# Fitting a helical minibinder to SlyA

The binding site on SlyA, a transcriptional regulator from Eubacteriales, poses a problem of mixed chemistry. Oily methionine, leucine, valine and phenylalanine side chains lie right beside charged ones. A binder has to cover the greasy surface without cutting those charges off from water or a polar partner.

The target sequence: MQRSQQEEYIIRCFSLLANEIAIQGDLILPDITYRQWFLLAIIAKMPAKETHVQAIADMAGSSRQNVKKMLEALEVKGYVRMQPSSQDKRALSVKLTTKAKRYLNEQAASIAQWTQSLFANYNDEEVRQLLFLLVKLMDEIT

The starting minibinder, 66 residues long: MSDEELDKLVWALFYKQFKLKRAIRKLKRRIENGSPEEVKEGAKEVAEALREYKETYRKALEALQQ

Structure prediction before any mutation:
Amino acid sequence: MQRSQQEEYIIRCFSLLANEIAIQGDLILPDITYRQWFLLAIIAKMPAKETHVQAIADMAGSSRQNVKKMLEALEVKGYVRMQPSSQDKRALSVKLTTKAKRYLNEQAASIAQWTQSLFANYNDEEVRQLLFLLVKLMDEIT
Amino acid sequence: MSDEELDKLVWALFYKQFKLKRAIRKLKRRIENGSPEEVKEGAKEVAEALREYKETYRKALEALQQ
Repeated sequence: MQRSQQEEYIIRCFSLLANEIAIQGDLILPDITYRQWFLLAIIAKMPAKETHVQAIADMAGSSRQNVKKMLEALEVKGYVRMQPSSQDKRALSVKLTTKAKRYLNEQAASIAQWTQSLFANYNDEEVRQLLFLLVKLMDEIT
Repeated sequence: MSDEELDKLVWALFYKQFKLKRAIRKLKRRIENGSPEEVKEGAKEVAEALREYKETYRKALEALQQ
């Protein structure tokens, strides 16, 4: 197999893996999708003063439009509250509700166990090498 | 390096990548709509964010090679 064919397969694998991870995550998570959970997890780790829709989109690697749409759905379900920022009224500030914080805590063990199962046939060195190569590639393309 | 220390370092890498993206976007907006002073300040913010990102990137790669 030529190096260029390997590179093409690797790029295709990112799309396939992202889709499959989302499908499997959706089966584990009650009430919200994997992609919605991913946004909640990001918001929970960000400094509160920096949780605007655009900042969340940047952290999630998704468009502002797509992230805003998902946050609106999460707001309808009571997981987030969006309001104009006091510092910039064009920016929408996003905060986790008590419901979201409870949800993240309740699902933490299930998500961790599922994540570990994805790598059950990998040893520690293989996981570390994969993370190293992904970090290197992320620096190259972003 | 402990598992906790490595987790913090990798998270910091992704967070500083976001900070760099944000600084670049602010600079672009200031080039279009801002004063020369605002553009100069924006350029300094990008340079600082880039320096912090690259420092963390180097540390993260070194830690992951162990």

The binder's first helix lies across target M59 and the acidic E50 and D58, and also reaches target V135 and T142. Its second helix follows the target helix bearing L131, F132, V135 and D139.

All structures and changes in binding here come from a computer model's assessment of predicted interfaces, not from measurements. Each candidate makes one or more substitutions in the parent, the best binder so far. Residues belong to the binder unless assigned to the target or SlyA.

## Around the target's D58 and F132

Q: Suppose we swap in K21R. Is that a predicted upgrade for binding?

A: No, more of a wash, and the parent stays. Lysine and arginine at this first-helix position both only graze target D58, so exchanging one positive charge for another seems to add little.

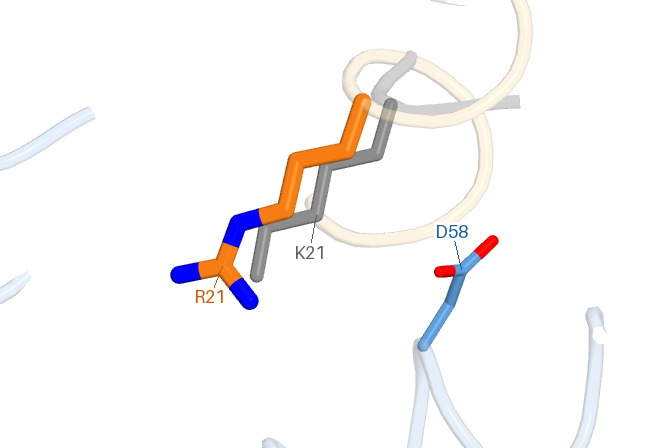
K21R beside target D58, with the old side chain in gray, the new one in orange and the target in blue. The close-ups each come from a single predicted structure, whose polar contacts are dashed; a bond that most other predictions lack is treated as absent in the text.

Q: Is F14I/K54H/L61Q expected to be a stronger binder?

A: No, a far weaker one, so it is dropped. In the parent, F14 brushes target M59, K54 forms a salt bridge with target D139, and L61 rests on target F132 and V135. The candidate cannot be placed reliably. Losing a charge pair and making an oily contact polar could both hurt, but their effects cannot be separated.

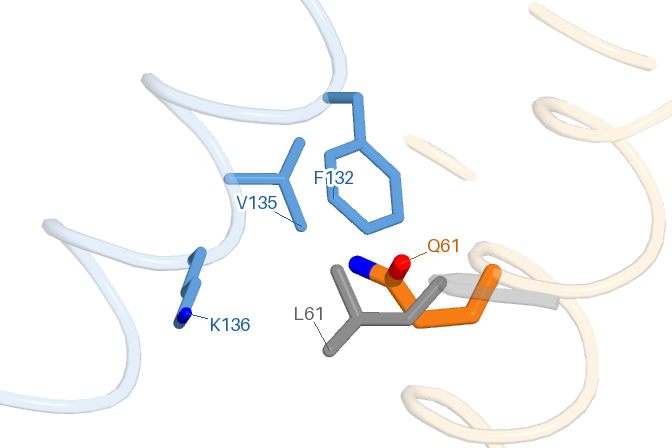
L61Q with target F132, V135 and K136.

Q: Compare F18A with the parent: which is modelled to bind more tightly?

A: F18A, which becomes the parent. Phenylalanine on the first helix touches target A55, D58 and M59, and alanine keeps the last two. Y15 now reaches target M59, although K19 and R22 lose their salt bridges to target E50. The ring may have been crowding this part of the interface.

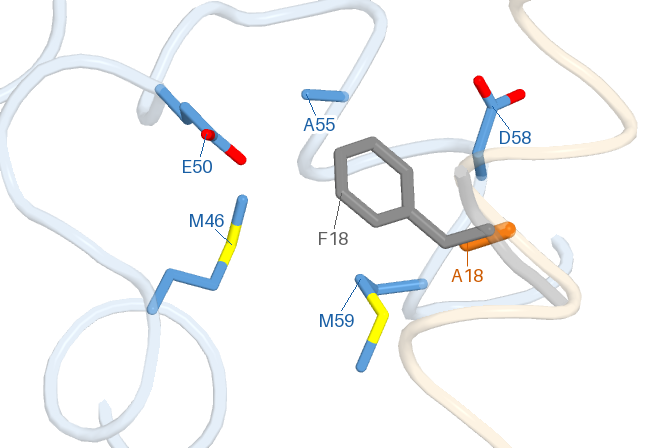
F18A among target M46, E50, A55, D58 and M59.

Q: Which prediction fits W11E/K54Y/L64W: beneficial, detrimental or neutral?

A: Strongly detrimental, and the parent stands. W11 normally covers target K45 and M59, L64 meets target L131 and F132, and K54 is only just within reach of target D139. No dependable binding arrangement emerges for the candidate. A charge in place of the ring at 11, or extra bulk at 64, might be responsible.

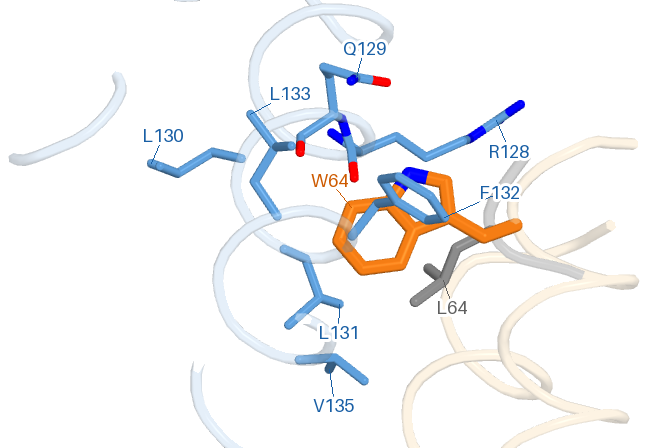
L64W laid onto the parent's pose, near target R128, L131, F132 and V135.

Q: Would swapping in L61W upgrade the predicted binding?

A: No, it is a downgrade, so leucine stays. L61 on the second helix fits against target F132 and V135, whereas with tryptophan the binder's placement becomes uncertain. The double ring is probably too large for this spot.

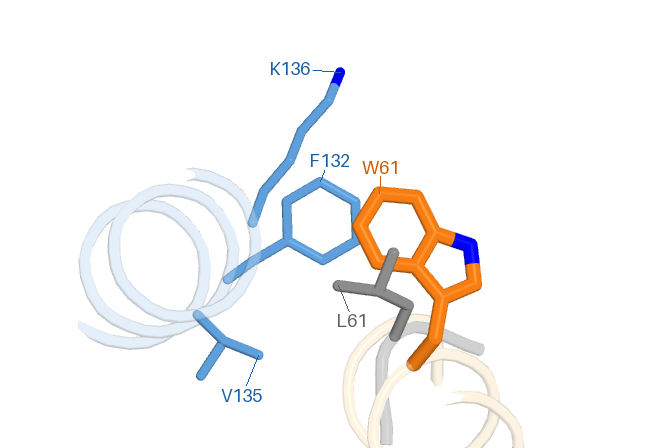
L61W with target F132, V135 and K136.

Q: Is K19R a stronger binder in the model?

A: No, it binds about as well and is not kept. Either side chain makes only glancing contact from the first helix to target E50. Having an acid nearby does not guarantee a salt bridge.

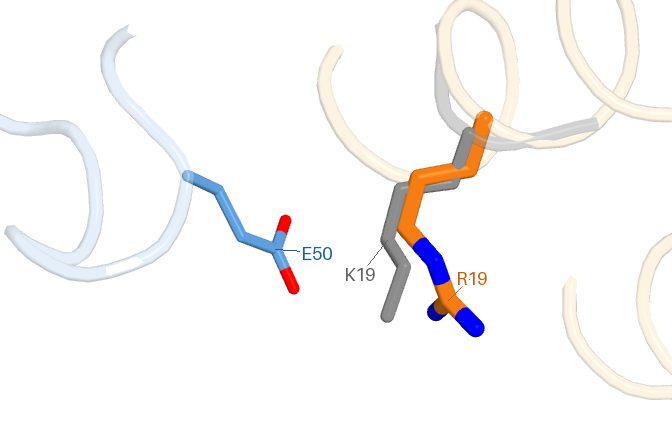
K19R near target E50.

Q: Which is predicted to hold SlyA more tightly, A18K/Y53N/Y57N or the parent?

A: The parent, by a wide margin. Its A18 sits against target D58 and M59, while on the second helix Y53 hydrogen-bonds to target D139 and Y57 lies over target V135 and D139. The candidate has no trustworthy pose. Asparagines may be too short to replace the rings, and lysine may crowd position 18.

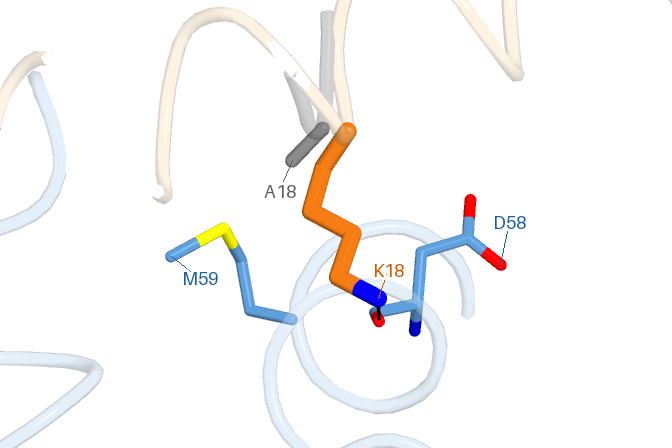
A18K against target D58 and M59.

Q: Is the computed effect of F14Y/A18L/R25K beneficial, detrimental or neutral?

A: Severely detrimental, so none of the three is kept. In the parent, F14 skims target M59, V135 and M138, A18 meets target D58 and M59, and R25 touches target Q54 while pairing with target D58. The new contacts cannot be modelled with confidence. Renewed bulk at 18 is one suspect, but the added hydroxyl at 14 or the shorter reach at 25 could also matter.

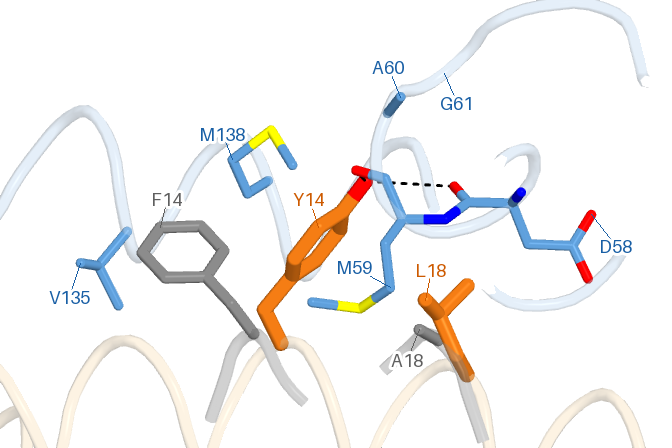
F14Y and A18L with target D58, M59, V135 and M138.

Q: Suppose we try L61Y. Does the model see an upgrade?

A: No, roughly a tie, and leucine remains. Tyrosine keeps the contact with target F132 but gives up target V135, which L64 picks up. L64 also gains a backbone hydrogen bond to target R128, so gains and losses may cancel.

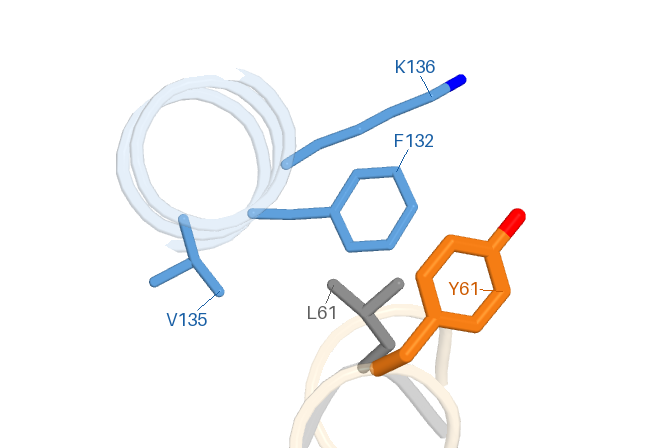
L61Y with target F132, V135 and K136.

## The target's last helix and the neighboring M59 patch

Q: Is V10M/Q17R predicted to bind more strongly?

A: Yes, and both first-helix substitutions carry forward. V10 has no lasting target contact, while the longer methionine reaches target L131. R17 keeps glutamine's hydrogen bond to target T142 and adds packing against target M138 and T142. Extra reach plausibly helps at both positions, though this candidate cannot divide the credit.

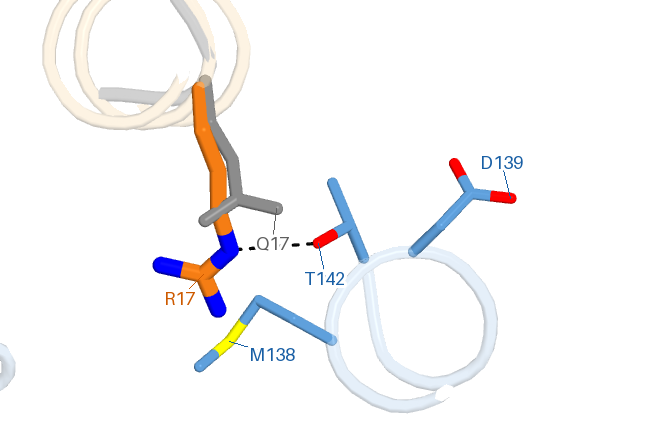
Q17R with target M138, D139 and T142.

Q: Set K54Y against the parent: which has the tighter computed binding?

A: The parent, so lysine stays. Tyrosine trades the salt bridge to target D139 for a hydrogen bond and packing with the same residue. L13 also loses contact with target V135, and Y57 with target K136. This aspartate appears to prefer a charged partner on the second helix.

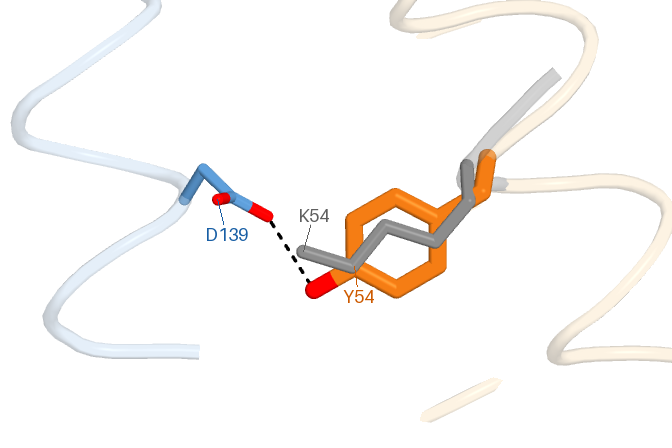
K54Y beside target D139.

Q: Choose a predicted label for A18V: beneficial, detrimental or neutral?

A: Detrimental, and alanine is retained. Valine touches the same target residues, D58 and M59, but R25 slips off target Q54, and R17 trades its packing on target M138 and hydrogen bond to target T142 for bonds with target D139. Even a modest branched side chain may nudge the whole first helix.

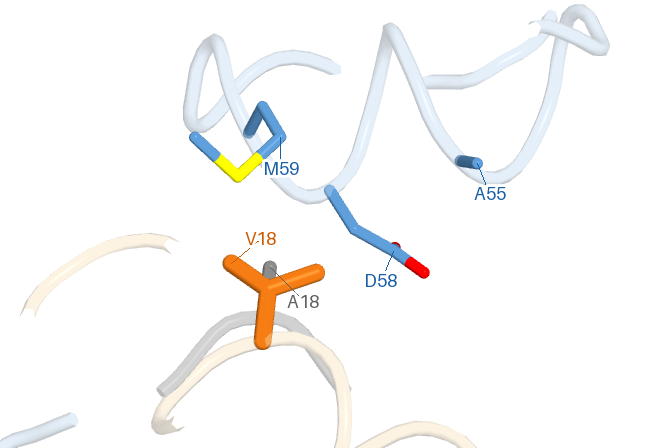
A18V with target A55, D58 and M59.

Q: If M10Q goes in, should we expect a binding upgrade?

A: No, a large downgrade, so methionine stays. Glutamine fails to hold the contact with target L131, and L64 loses its backbone hydrogen bond to target R128. The two side chains are similar in length, which suggests that methionine's oily character is what suits this position.

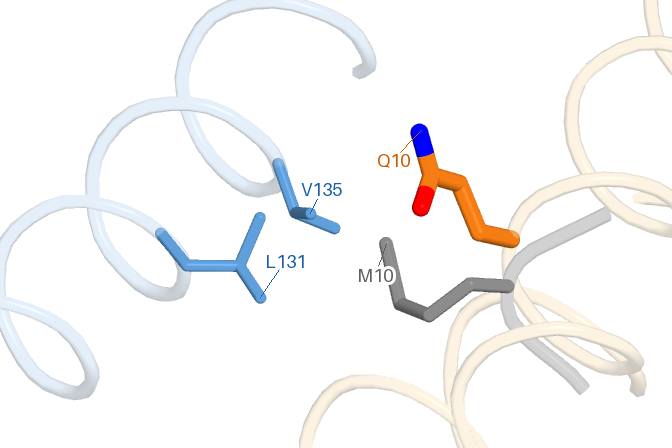
M10Q near target L131 and V135.

Q: Does R17L make a stronger binder in the prediction?

A: No, a weaker one, and it is set aside. Leucine still lies against target M138 but loses both packing and the hydrogen bond with target T142. Arginine seems to do two jobs, with its hydrocarbon stem serving the methionine and its polar tip the threonine.

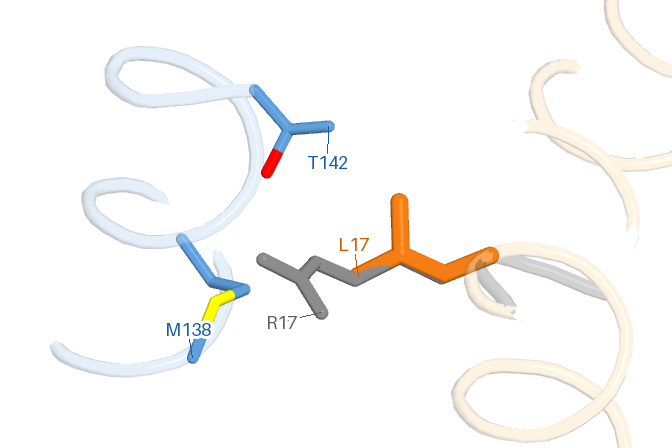
R17L with target M138 and T142.

Q: Between L13F and the parent, which is expected to bind more tightly?

A: L13F, the new parent. Leucine on the first helix contacts target V135, while phenylalanine spans target V135 and M138. M10 also gains target V135, and W11 gains target M46. The broader ring likely covers this nonpolar surface more completely.

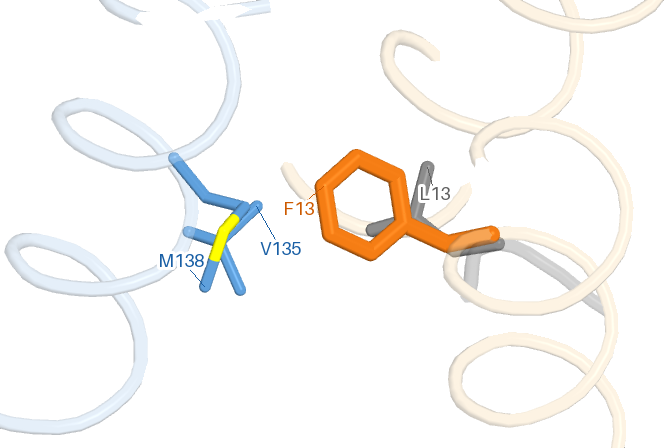
L13F against target V135 and M138.

## The rim of the site and the target's P47 loop

Q: Does the model call E62S beneficial, detrimental or neutral?

A: Neutral, so the parent is unchanged. Neither glutamate nor serine at this second-helix position makes sustained contact with SlyA, which probably explains why removing the charge matters so little.

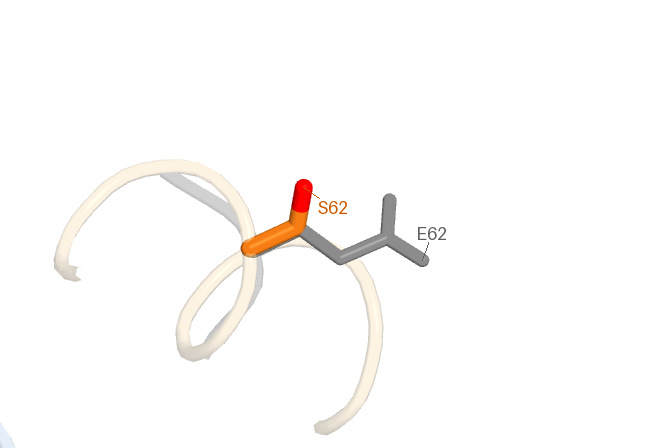
E62S, with no target residue close enough to draw.

Q: Suppose R25Y/K54A/L64Y goes in. Is an upgrade predicted?

A: No, a downgrade, and the candidate is dropped. Y25 and A54 make no stable target contacts, so the salt bridges to target D58 and D139 disappear. Y64 still covers target L131 and F132 but lacks the backbone hydrogen bond to target R128. The lost charge pairs are a plausible cause, though neither is isolated here.

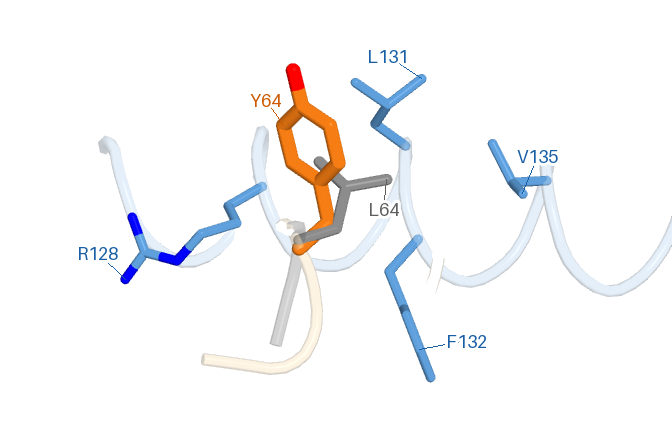
L64Y with target R128, L131, F132 and V135.

Q: Is Y15F/L20H/L61M computed to be a stronger binder?

A: Yes, stronger, and all three carry forward. F15 keeps target P47 and M59 and packs against target E50 instead of hydrogen-bonding to it. H20, like leucine, hardly reaches target T142. Flexible M61 keeps target F132 and V135 and adds target K136. Elsewhere F14 settles onto target M59 and R17 bonds to the backbone of target M138, while M10 leaves target L131. Better overall packing may explain the gain, but no single substitution can claim it.

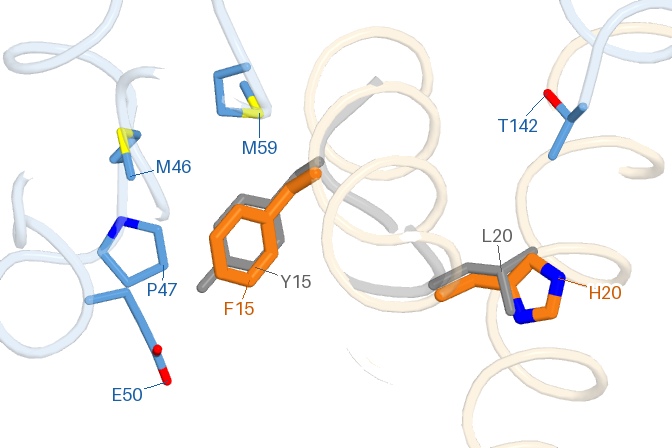
Y15F and L20H with target M46, P47, E50, M59 and T142.

Q: Compare F15Y/A18I with the parent: which is predicted to bind more tightly?

A: The parent, which stays. Y15 restores the hydrogen bond to target E50, and I18 touches target D58 and M59 just as alanine does. However, W11 loses target I42, F14 loses target M59, and R17 loses its bond to the backbone of target M138. Crowding at 18 would echo A18V, although the tyrosine may contribute.

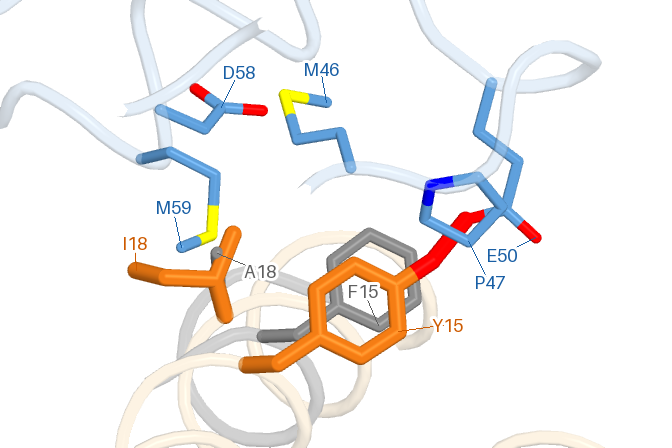
F15Y and A18I with target M46, P47, E50, D58 and M59.

## The whole interface

The best design is V10M/L13F/Y15F/Q17R/F18A/L20H/L61M. It is predicted to bind far better than the starting design, and its interface is modelled with confidence.

Its sequence: MSDEELDKLMWAFFFKRAKHKRAIRKLKRRIENGSPEEVKEGAKEVAEALREYKETYRKAMEALQQ

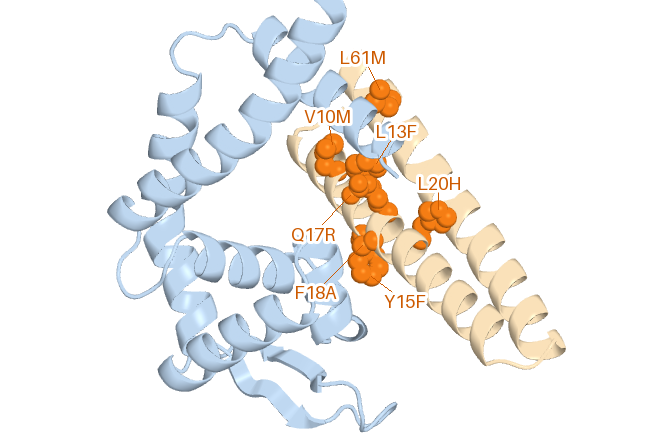
The final complex, with the target in pale blue, the binder in pale orange and the side chains that differ from the start as orange spheres.

The predictions favor a broad nonpolar face on the first helix. W11, F14 and F15 gather around target M59, and F13 spans target V135 and M138. Position 18 does best with little alanine, while position 17 suits a long side chain with a polar tip that can serve both target M138 and T142. At position 10, methionine is strongly preferred to glutamine, although the final contacts do not show why.

On the second helix, Y57, M61 and L64 cover the oily stretch of target L131, F132 and V135. Leucine or methionine suits position 61, and tyrosine is tolerated. The favored design also gives the neighboring acids partners: R25 pairs with target D58, while K54 and the hydroxyl of Y53 engage target D139.

The predictions argue against anything larger than alanine at 18, tryptophan at 61, glutamine at 10, leucine at 17, and giving up the positive charge at 54. They favor added nonpolar surface where SlyA has room for it, a small side chain facing target D58 and M59, and polar partners for the groups around the edge.